Researcher: The target is a winged helix-turn-helix transcriptional regulator from Granulicella, possibly just one domain of it: MAKSKKNRIDWAEANAACEALTEQQDSLTRDIVTRLAEKWTLWALAELAEAEGPLRFSRLMERVEGVSQKSLTKVLRQLERDGLVTRTVFAEVPPRVEYAITDLALEMLELVHPLWRWTTINIAKFEAAHAGYDRGHGR

The starting design is a 68-residue minibinder: PSRIERLQEKYGKEFLRLKRKYKDDPEKFREEYTKAMERLGRELEALGEPAAYEAYIETAKKYEFLLD

Backbone model:
Amino acid sequence: MAKSKKNRIDWAEANAACEALTEQQDSLTRDIVTRLAEKWTLWALAELAEAEGPLRFSRLMERVEGVSQKSLTKVLRQLERDGLVTRTVFAEVPPRVEYAITDLALEMLELVHPLWRWTTINIAKFEAAHAGYDRGHGR
Amino acid sequence: PSRIERLQEKYGKEFLRLKRKYKDDPEKFREEYTKAMERLGRELEALGEPAAYEAYIETAKKYEFLLD
């Protein structure tokens, strides 16, 4: 981006894009973005992206350290419903279930990762802001 | 609990019992576990309920760790 004189966001264009959405589409957009901020969701996606192929449920649980089976099952169901993960069931006995990341989810991670990185690079600024606010409010 | 949940609980106990019984014989454990899973599958199917297949799959996921 141009450094000092360019507006980085075209607010008229951004507003028009939002106005083109139905109420249901707008709600879904917010839901998808909000879910990616949840504790286990982004971590599970990142582990699937890092793997060199599909992962069995138990292997994914090991990689997402500390997650319960209930929490991971809930996350994976939602990710499958969103088209961000595929679930493949092989009809063996016992059945083998594998999870894999989709291309759509890889695209999404490319957009989310810079935001996460920007936050970590700027962490001291957030800490300073907290300290300044807390002093002003008797903390 | 639902009929599905009762079957899942019954067989969950059986899988853990088999693991204890065949603690020192992993090959025998796998054989008996597979037979127990087949029985669970047949009993779930016999209920004729729409959730039976997913319950079978979820049970397999839950106890997958026994098959190290």

Where do they meet?

Modeller: All structures and binding changes here come from computation on predicted interfaces, not from measurement. The site on the target takes in helix residues F57, S58, R59, E62, Q69 and R77, strand residues R87, V89, V97 and Y99, and loop residues R56 and E92 to P95.

The binder's helix 2 lays Y33, T34, M37 and E38 against the target's V93 and P94. From helix 3, Y56, I57 and A60 gather around the target's P95, and K61 reaches its F57 and V97. The binder's E54, E58 and E64 pair with target arginines. Every mutation is in the binder and is compared with the reference, the best design so far.

Researcher: What happens in the first trial, with E38Q and E64Q?

Modeller: Predicted binding is far weaker, so the starting design remains the reference. E38 rests against the target's V93, while E64 forms a salt bridge with its R56 and hydrogen-bonds to the side chain and backbone of its S58. Glutamine keeps the shape but removes the charge, which could undo that bridge. The mutant cannot be placed reliably, though, and either mutation could be responsible.

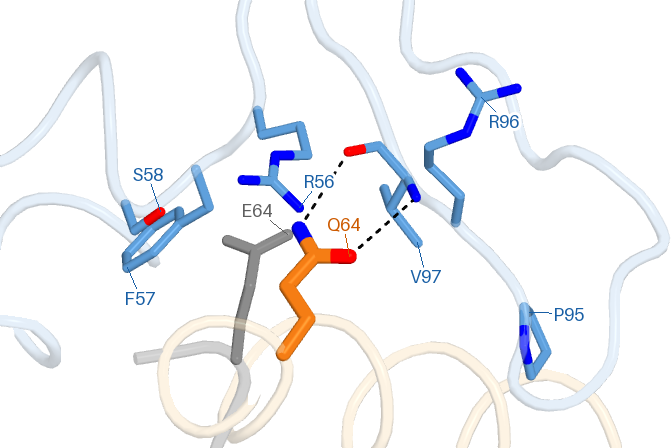
E64Q near the target's R56 and S58, with the old side chain gray, the new one orange and target residues blue. Each close-up shows one of several predicted models, with close polar atoms joined by dashes; a bond that most other predictions lack is treated as absent in the text.

Researcher: And K61I, in helix 3?

Modeller: It strengthens predicted binding and becomes the reference. The lysine lies against the target's F57 and V97 and hydrogen-bonds to its Y99, but also brings a positive charge near its R87. Isoleucine keeps the nonpolar contacts without the charge. Relieving that repulsion and better matching a hydrophobic patch probably outweigh the lost hydrogen bond.

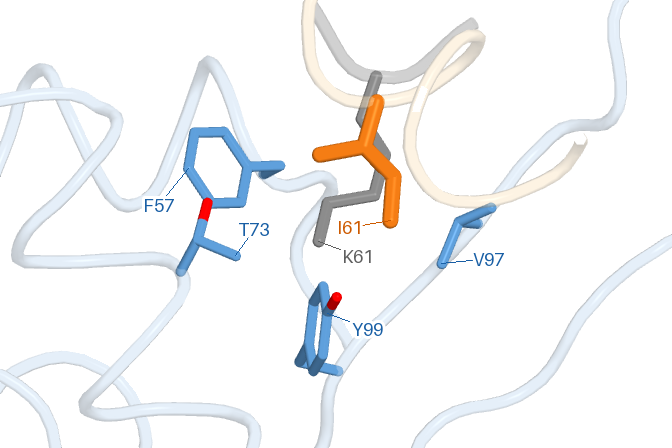
K61I with the target's F57, V97 and Y99.

Researcher: What about A60V with K62T?

Modeller: Predicted binding is about the same, and neither is kept. Valine meets the target's P95 as alanine does. Threonine stays against the target's Q69, with a hydrogen bond replacing the backbone one seen with lysine. The binder's E64 also gains a hydrogen bond to the backbone of the target's F57, without evident benefit.

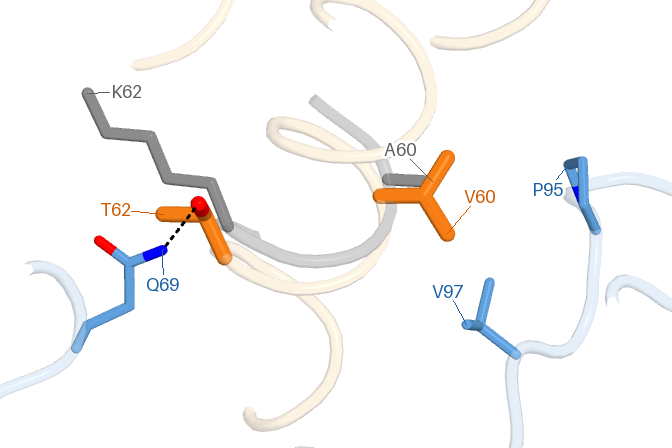
K62T and A60V with the target's Q69, P95 and V97.

Researcher: What does G48K do?

Modeller: It leaves predicted binding essentially unchanged and is not adopted. The position is in a binder loop, where neither glycine nor lysine has a lasting contact with the target.

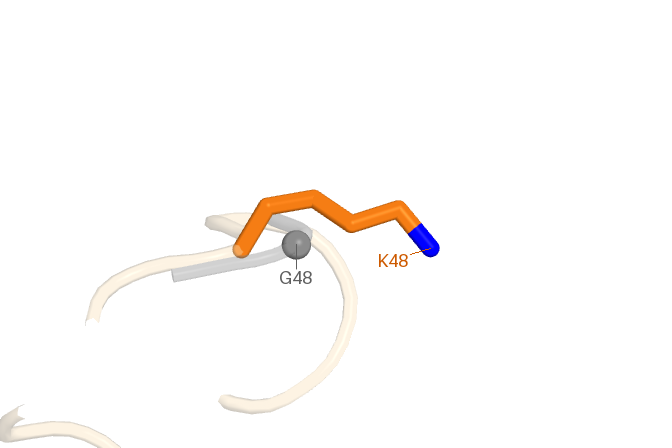
G48K, with no target residue close enough to draw.

Researcher: How does I61M compare?

Modeller: The two are about level in predicted binding, so isoleucine stays. Methionine keeps the contacts with the target's F57 and V97 and extends to its Y99. A flexible nonpolar chain seems to suit the patch too, though the longer reach brings no clear gain.

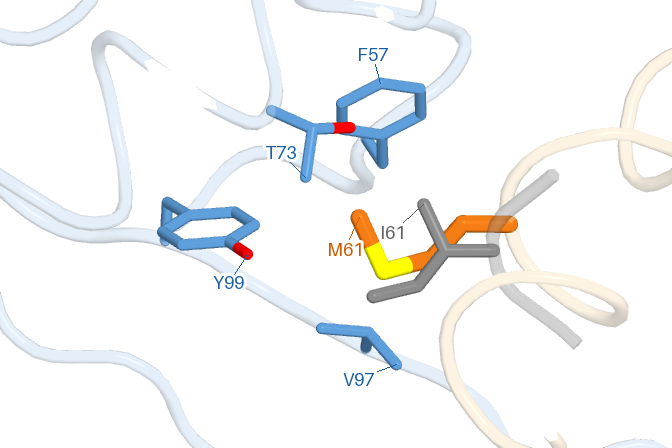
I61M beside the target's F57, V97 and Y99.

Researcher: And I61T together with Y63S?

Modeller: Predicted binding weakens, and the pair is dropped. Threonine still touches the target's F57 but loses V97, and serine gives up the tyrosine's faint contact with the target's Q69. The binder's E64 picks up contact with F57. A smaller, more polar residue at 61 plausibly covers the patch less well, but this trial cannot separate the mutations.

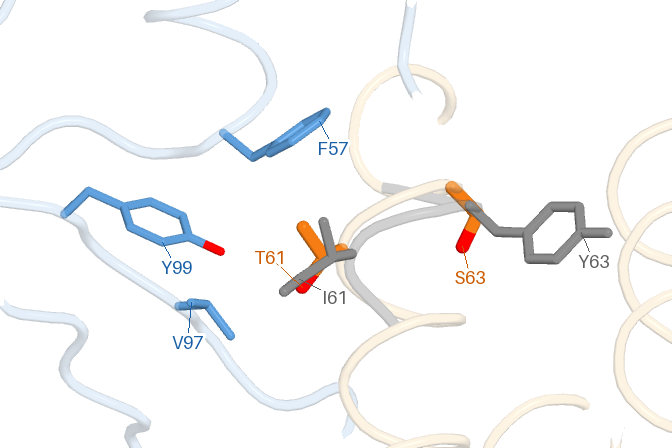
I61T and Y63S with the target's F57, V97 and Y99.

Researcher: What comes of I57Y?

Modeller: Much weaker predicted binding, so I57 stays. The isoleucine nestles against the target's V89 and P95. With tyrosine, no trustworthy arrangement of the complex emerges. My inference is that the ring is too bulky for that space.

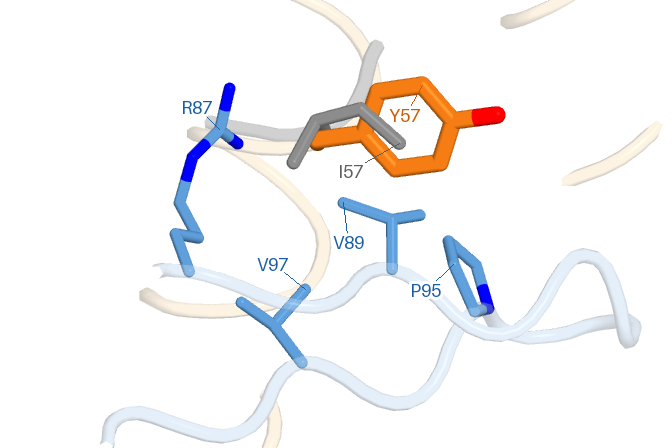
I57Y among the target's R87, V89, P95 and V97.

Researcher: Take I61F with E64D.

Modeller: That pair is predicted to bind far more weakly and is discarded. The complex is too uncertain to read new contacts from. Phenylalanine puts a rigid ring where isoleucine meets the target's F57 and V97, and aspartate shortens the side chain that reaches its R56 and S58. Either could contribute.

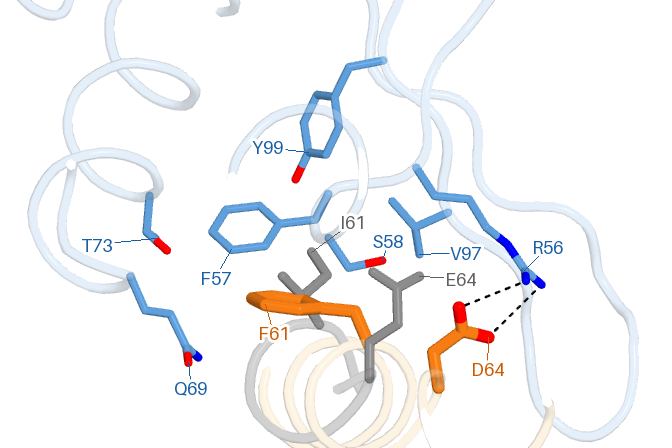
I61F and E64D near the target's R56, F57, S58 and V97.

Researcher: What if I57Y comes with L67Y?

Modeller: Predicted binding is again far weaker, and the reference holds. L67, near the end of helix 3, only grazes the target's P94, and the mutant has no dependable placement. I57Y does this on its own, so we learn little about L67Y beyond its failure to compensate.

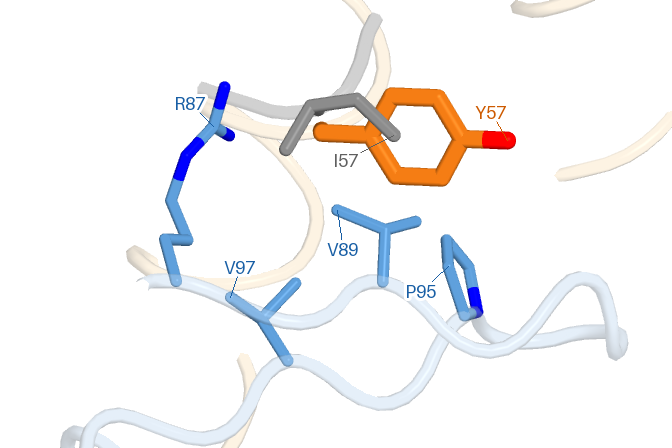
I57Y with the target's R87, V89, P95 and V97.

Researcher: How about K62S?

Modeller: There is no real change in predicted binding, and lysine stays. Serine no longer leans on the target's Q69 but does hydrogen-bond to it. The long lysine side chain appears dispensable.

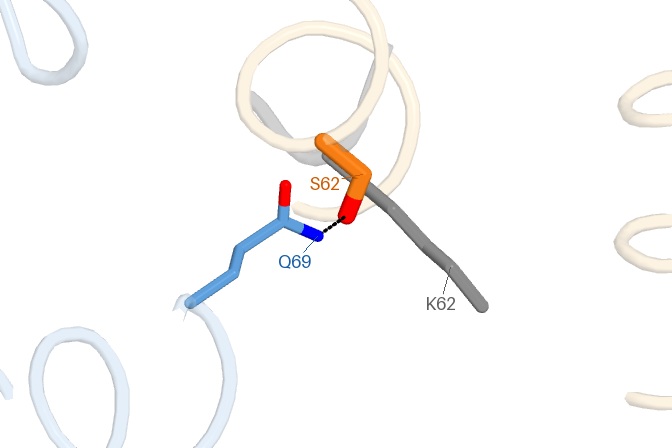
K62S next to the target's Q69.

Researcher: And Y53S plus E64A?

Modeller: They weaken predicted binding and are left behind. Serine loses the light touch of Y53 on the target's V89. Alanine loses all of E64's contacts with the target's R56 and S58, and a salt bridge between the binder's D68 and the target's R59 also disappears. The losses around 64 look larger, though the pair alone cannot establish the cause.

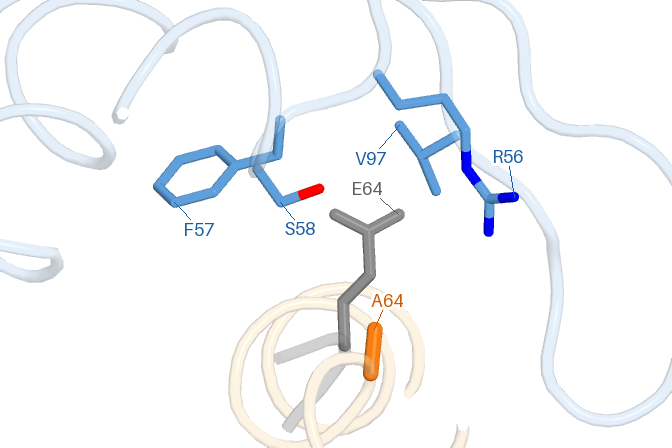
E64A with the target's R56, F57, S58 and V97.

Researcher: Then what does E64A do alone?

Modeller: Predicted binding is weaker here too, so E64 stays. The same contacts vanish, including D68's bridge to the target's R59. E64A is therefore enough to cause a loss, and the glutamate may help hold the binder's tail against the target.

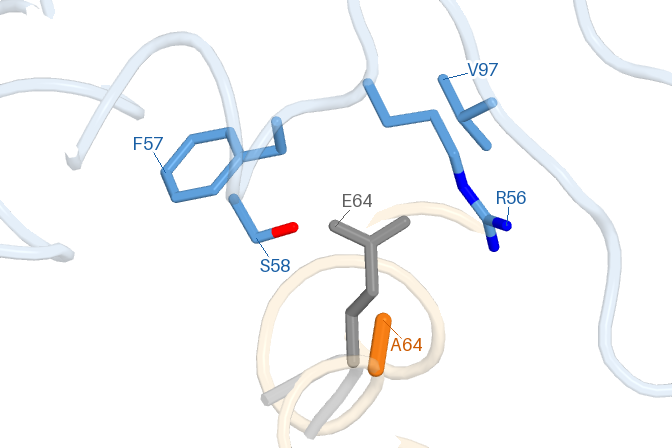
E64A beside the target's R56, F57, S58 and V97.

Researcher: What about K62E with E64D?

Modeller: The prediction is weaker binding, and neither carries forward. Glutamate at 62 still touches the target's Q69, but the backbone hydrogen bond goes. Aspartate at 64 keeps the salt bridge to the target's R56 and the hydrogen bond to its S58 side chain, yet loses the bond to the S58 backbone and the close packing against both residues.

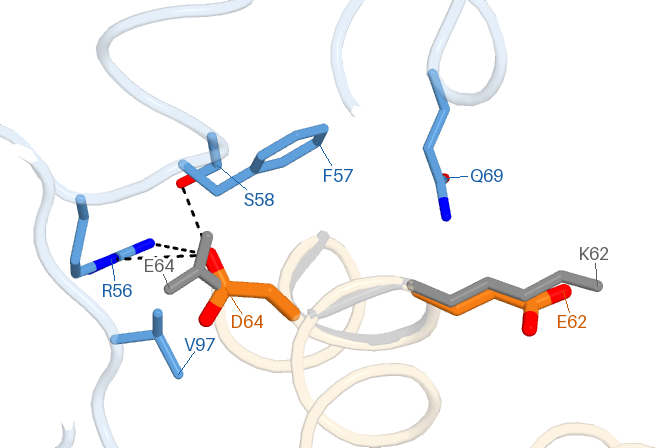
E64D and K62E with the target's R56, S58 and Q69.

Researcher: And K62Y?

Modeller: Predicted binding holds about steady, as does the reference. Tyrosine keeps both the contact and the backbone hydrogen bond with the target's Q69, so this position seems to have room for a ring.

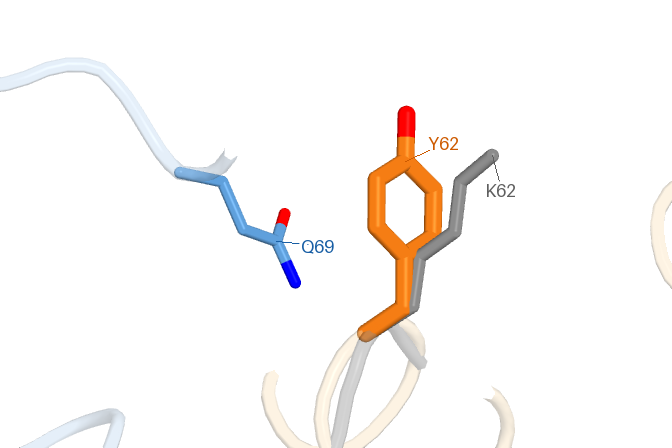
K62Y alongside the target's Q69.

Researcher: How does K62E fare by itself?

Modeller: It makes little difference to predicted binding and is not kept. Contact with the target's Q69 persists without the backbone hydrogen bond. That points to E64D as the likely cause of the loss with the K62E and E64D pair. Position 64 seems to need glutamate's length as well as a negative charge.

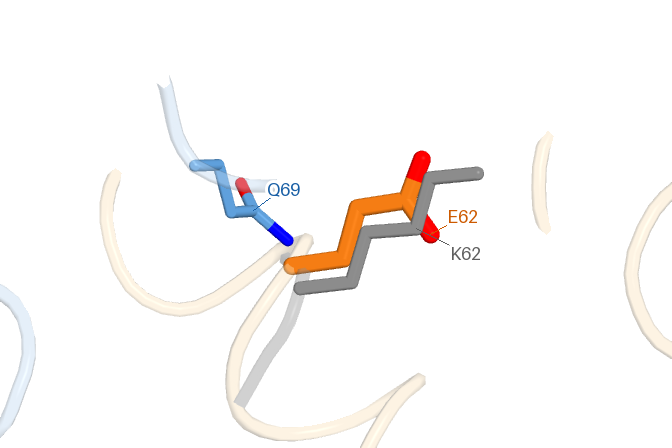
K62E facing the target's Q69.

Researcher: What is the outcome for I61Y?

Modeller: Weaker predicted binding, so isoleucine remains. Tyrosine keeps the target's F57 and V97 and also reaches its T73, so the contacts alone don't explain the loss. A bulky ring with a polar tip may fit less comfortably than isoleucine or methionine.

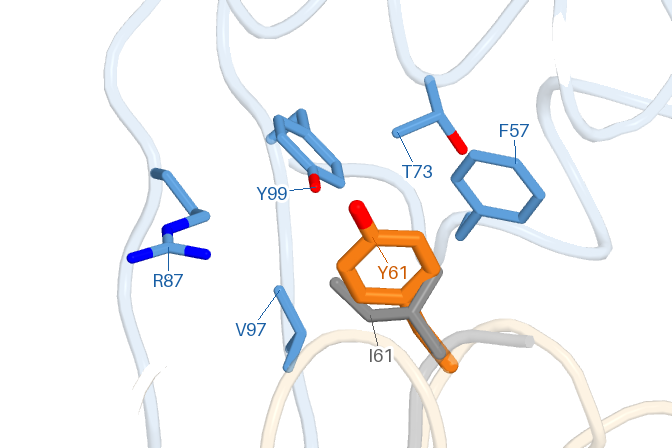
I61Y among the target's F57, T73, R87, V97 and Y99.

Researcher: And M37F, in helix 2?

Modeller: Predicted binding is stronger, and this joins K61I in the reference. Methionine touches the target's P94, whereas phenylalanine spans both P94 and P95. Aromatic faces stack well against proline rings, which probably explains the gain.

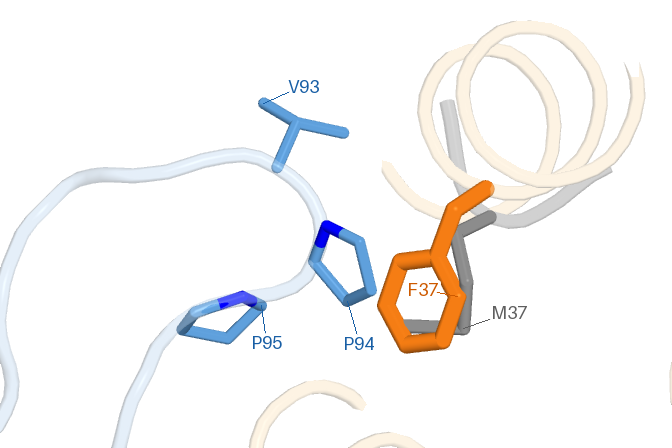
M37F by the target's V93, P94 and P95.

Researcher: What do G41H and E45D do together?

Modeller: Predicted binding hardly moves, and the pair is not retained. Both positions are in helix 2, and neither engages the target consistently before or after mutation.

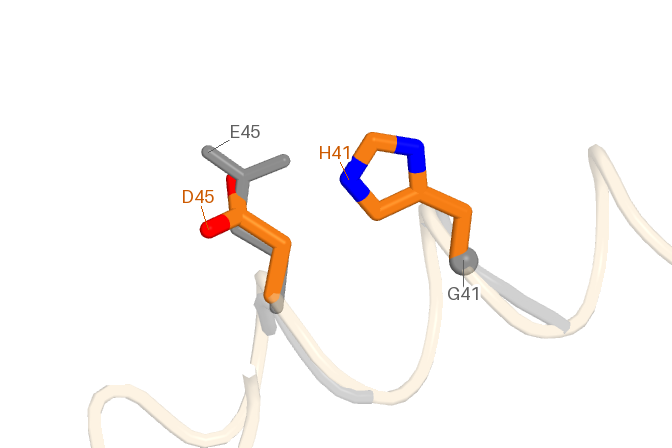
G41H and E45D, with no target residue near enough to draw.

Researcher: And E45D with L67E?

Modeller: The pair strengthens predicted binding, and both enter the reference. Position 45 still has no stable target contact. At 67, a leucine that just brushes the target's P94 becomes a glutamate forming a salt bridge with its R56, which E64 also engages. That bridge is the likely explanation, although no trial isolates L67E.

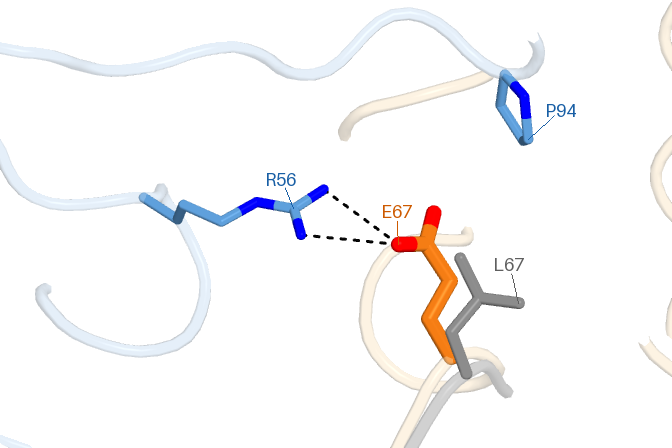
L67E with the target's R56 and P94.

Researcher: Which design is best overall?

Modeller: The one carrying M37F, E45D, K61I and L67E. Its predicted binding is far stronger than the starting design's, and its interface is modelled with confidence: PSRIERLQEKYGKEFLRLKRKYKDDPEKFREEYTKAFERLGRELDALGEPAAYEAYIETAIKYEFLED

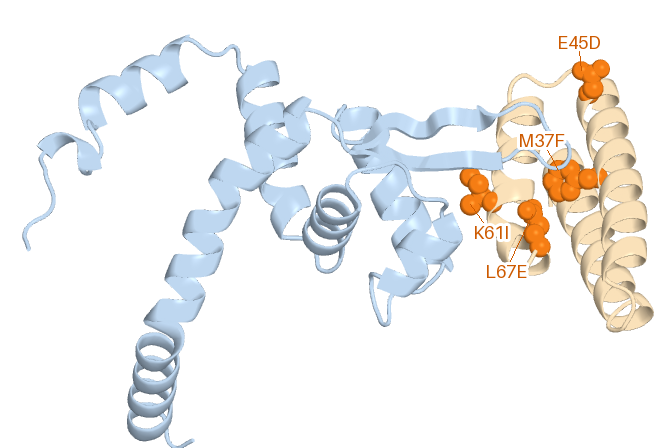
The final complex, with the target pale blue, the binder pale orange and side chains that differ from the start as orange spheres.

Researcher: So what does this target want from a binder?

Modeller: The predictions favor a nonpolar core fitted position by position. Binder position 37 suits an aromatic ring over the target's P94 and P95, with Y33, Y56 and A60 also lining those prolines. Position 57 favors isoleucine over tyrosine against the target's V89 and P95. Position 61 suits isoleucine or methionine against the target's F57 and V97.

Around that core, they favor acidic side chains facing the target's arginines. Glutamate at 64 has the clearest support, engaging the target's R56 and S58, and glutamate at 67 probably helps. The binder's E54, E58 and D68 pair with the target's R87, R77 and R59 respectively, though no trial tests them and D68 also lies near the like-charged E62 of the target. Binder position 62 tolerates varied side chains, and the mutations at 41, 45 and 48 show no sign of mattering.

The predictions argue against tyrosine at 57, lysine or a bulky ring at 61, and shortening the glutamate at 64 or removing its charge.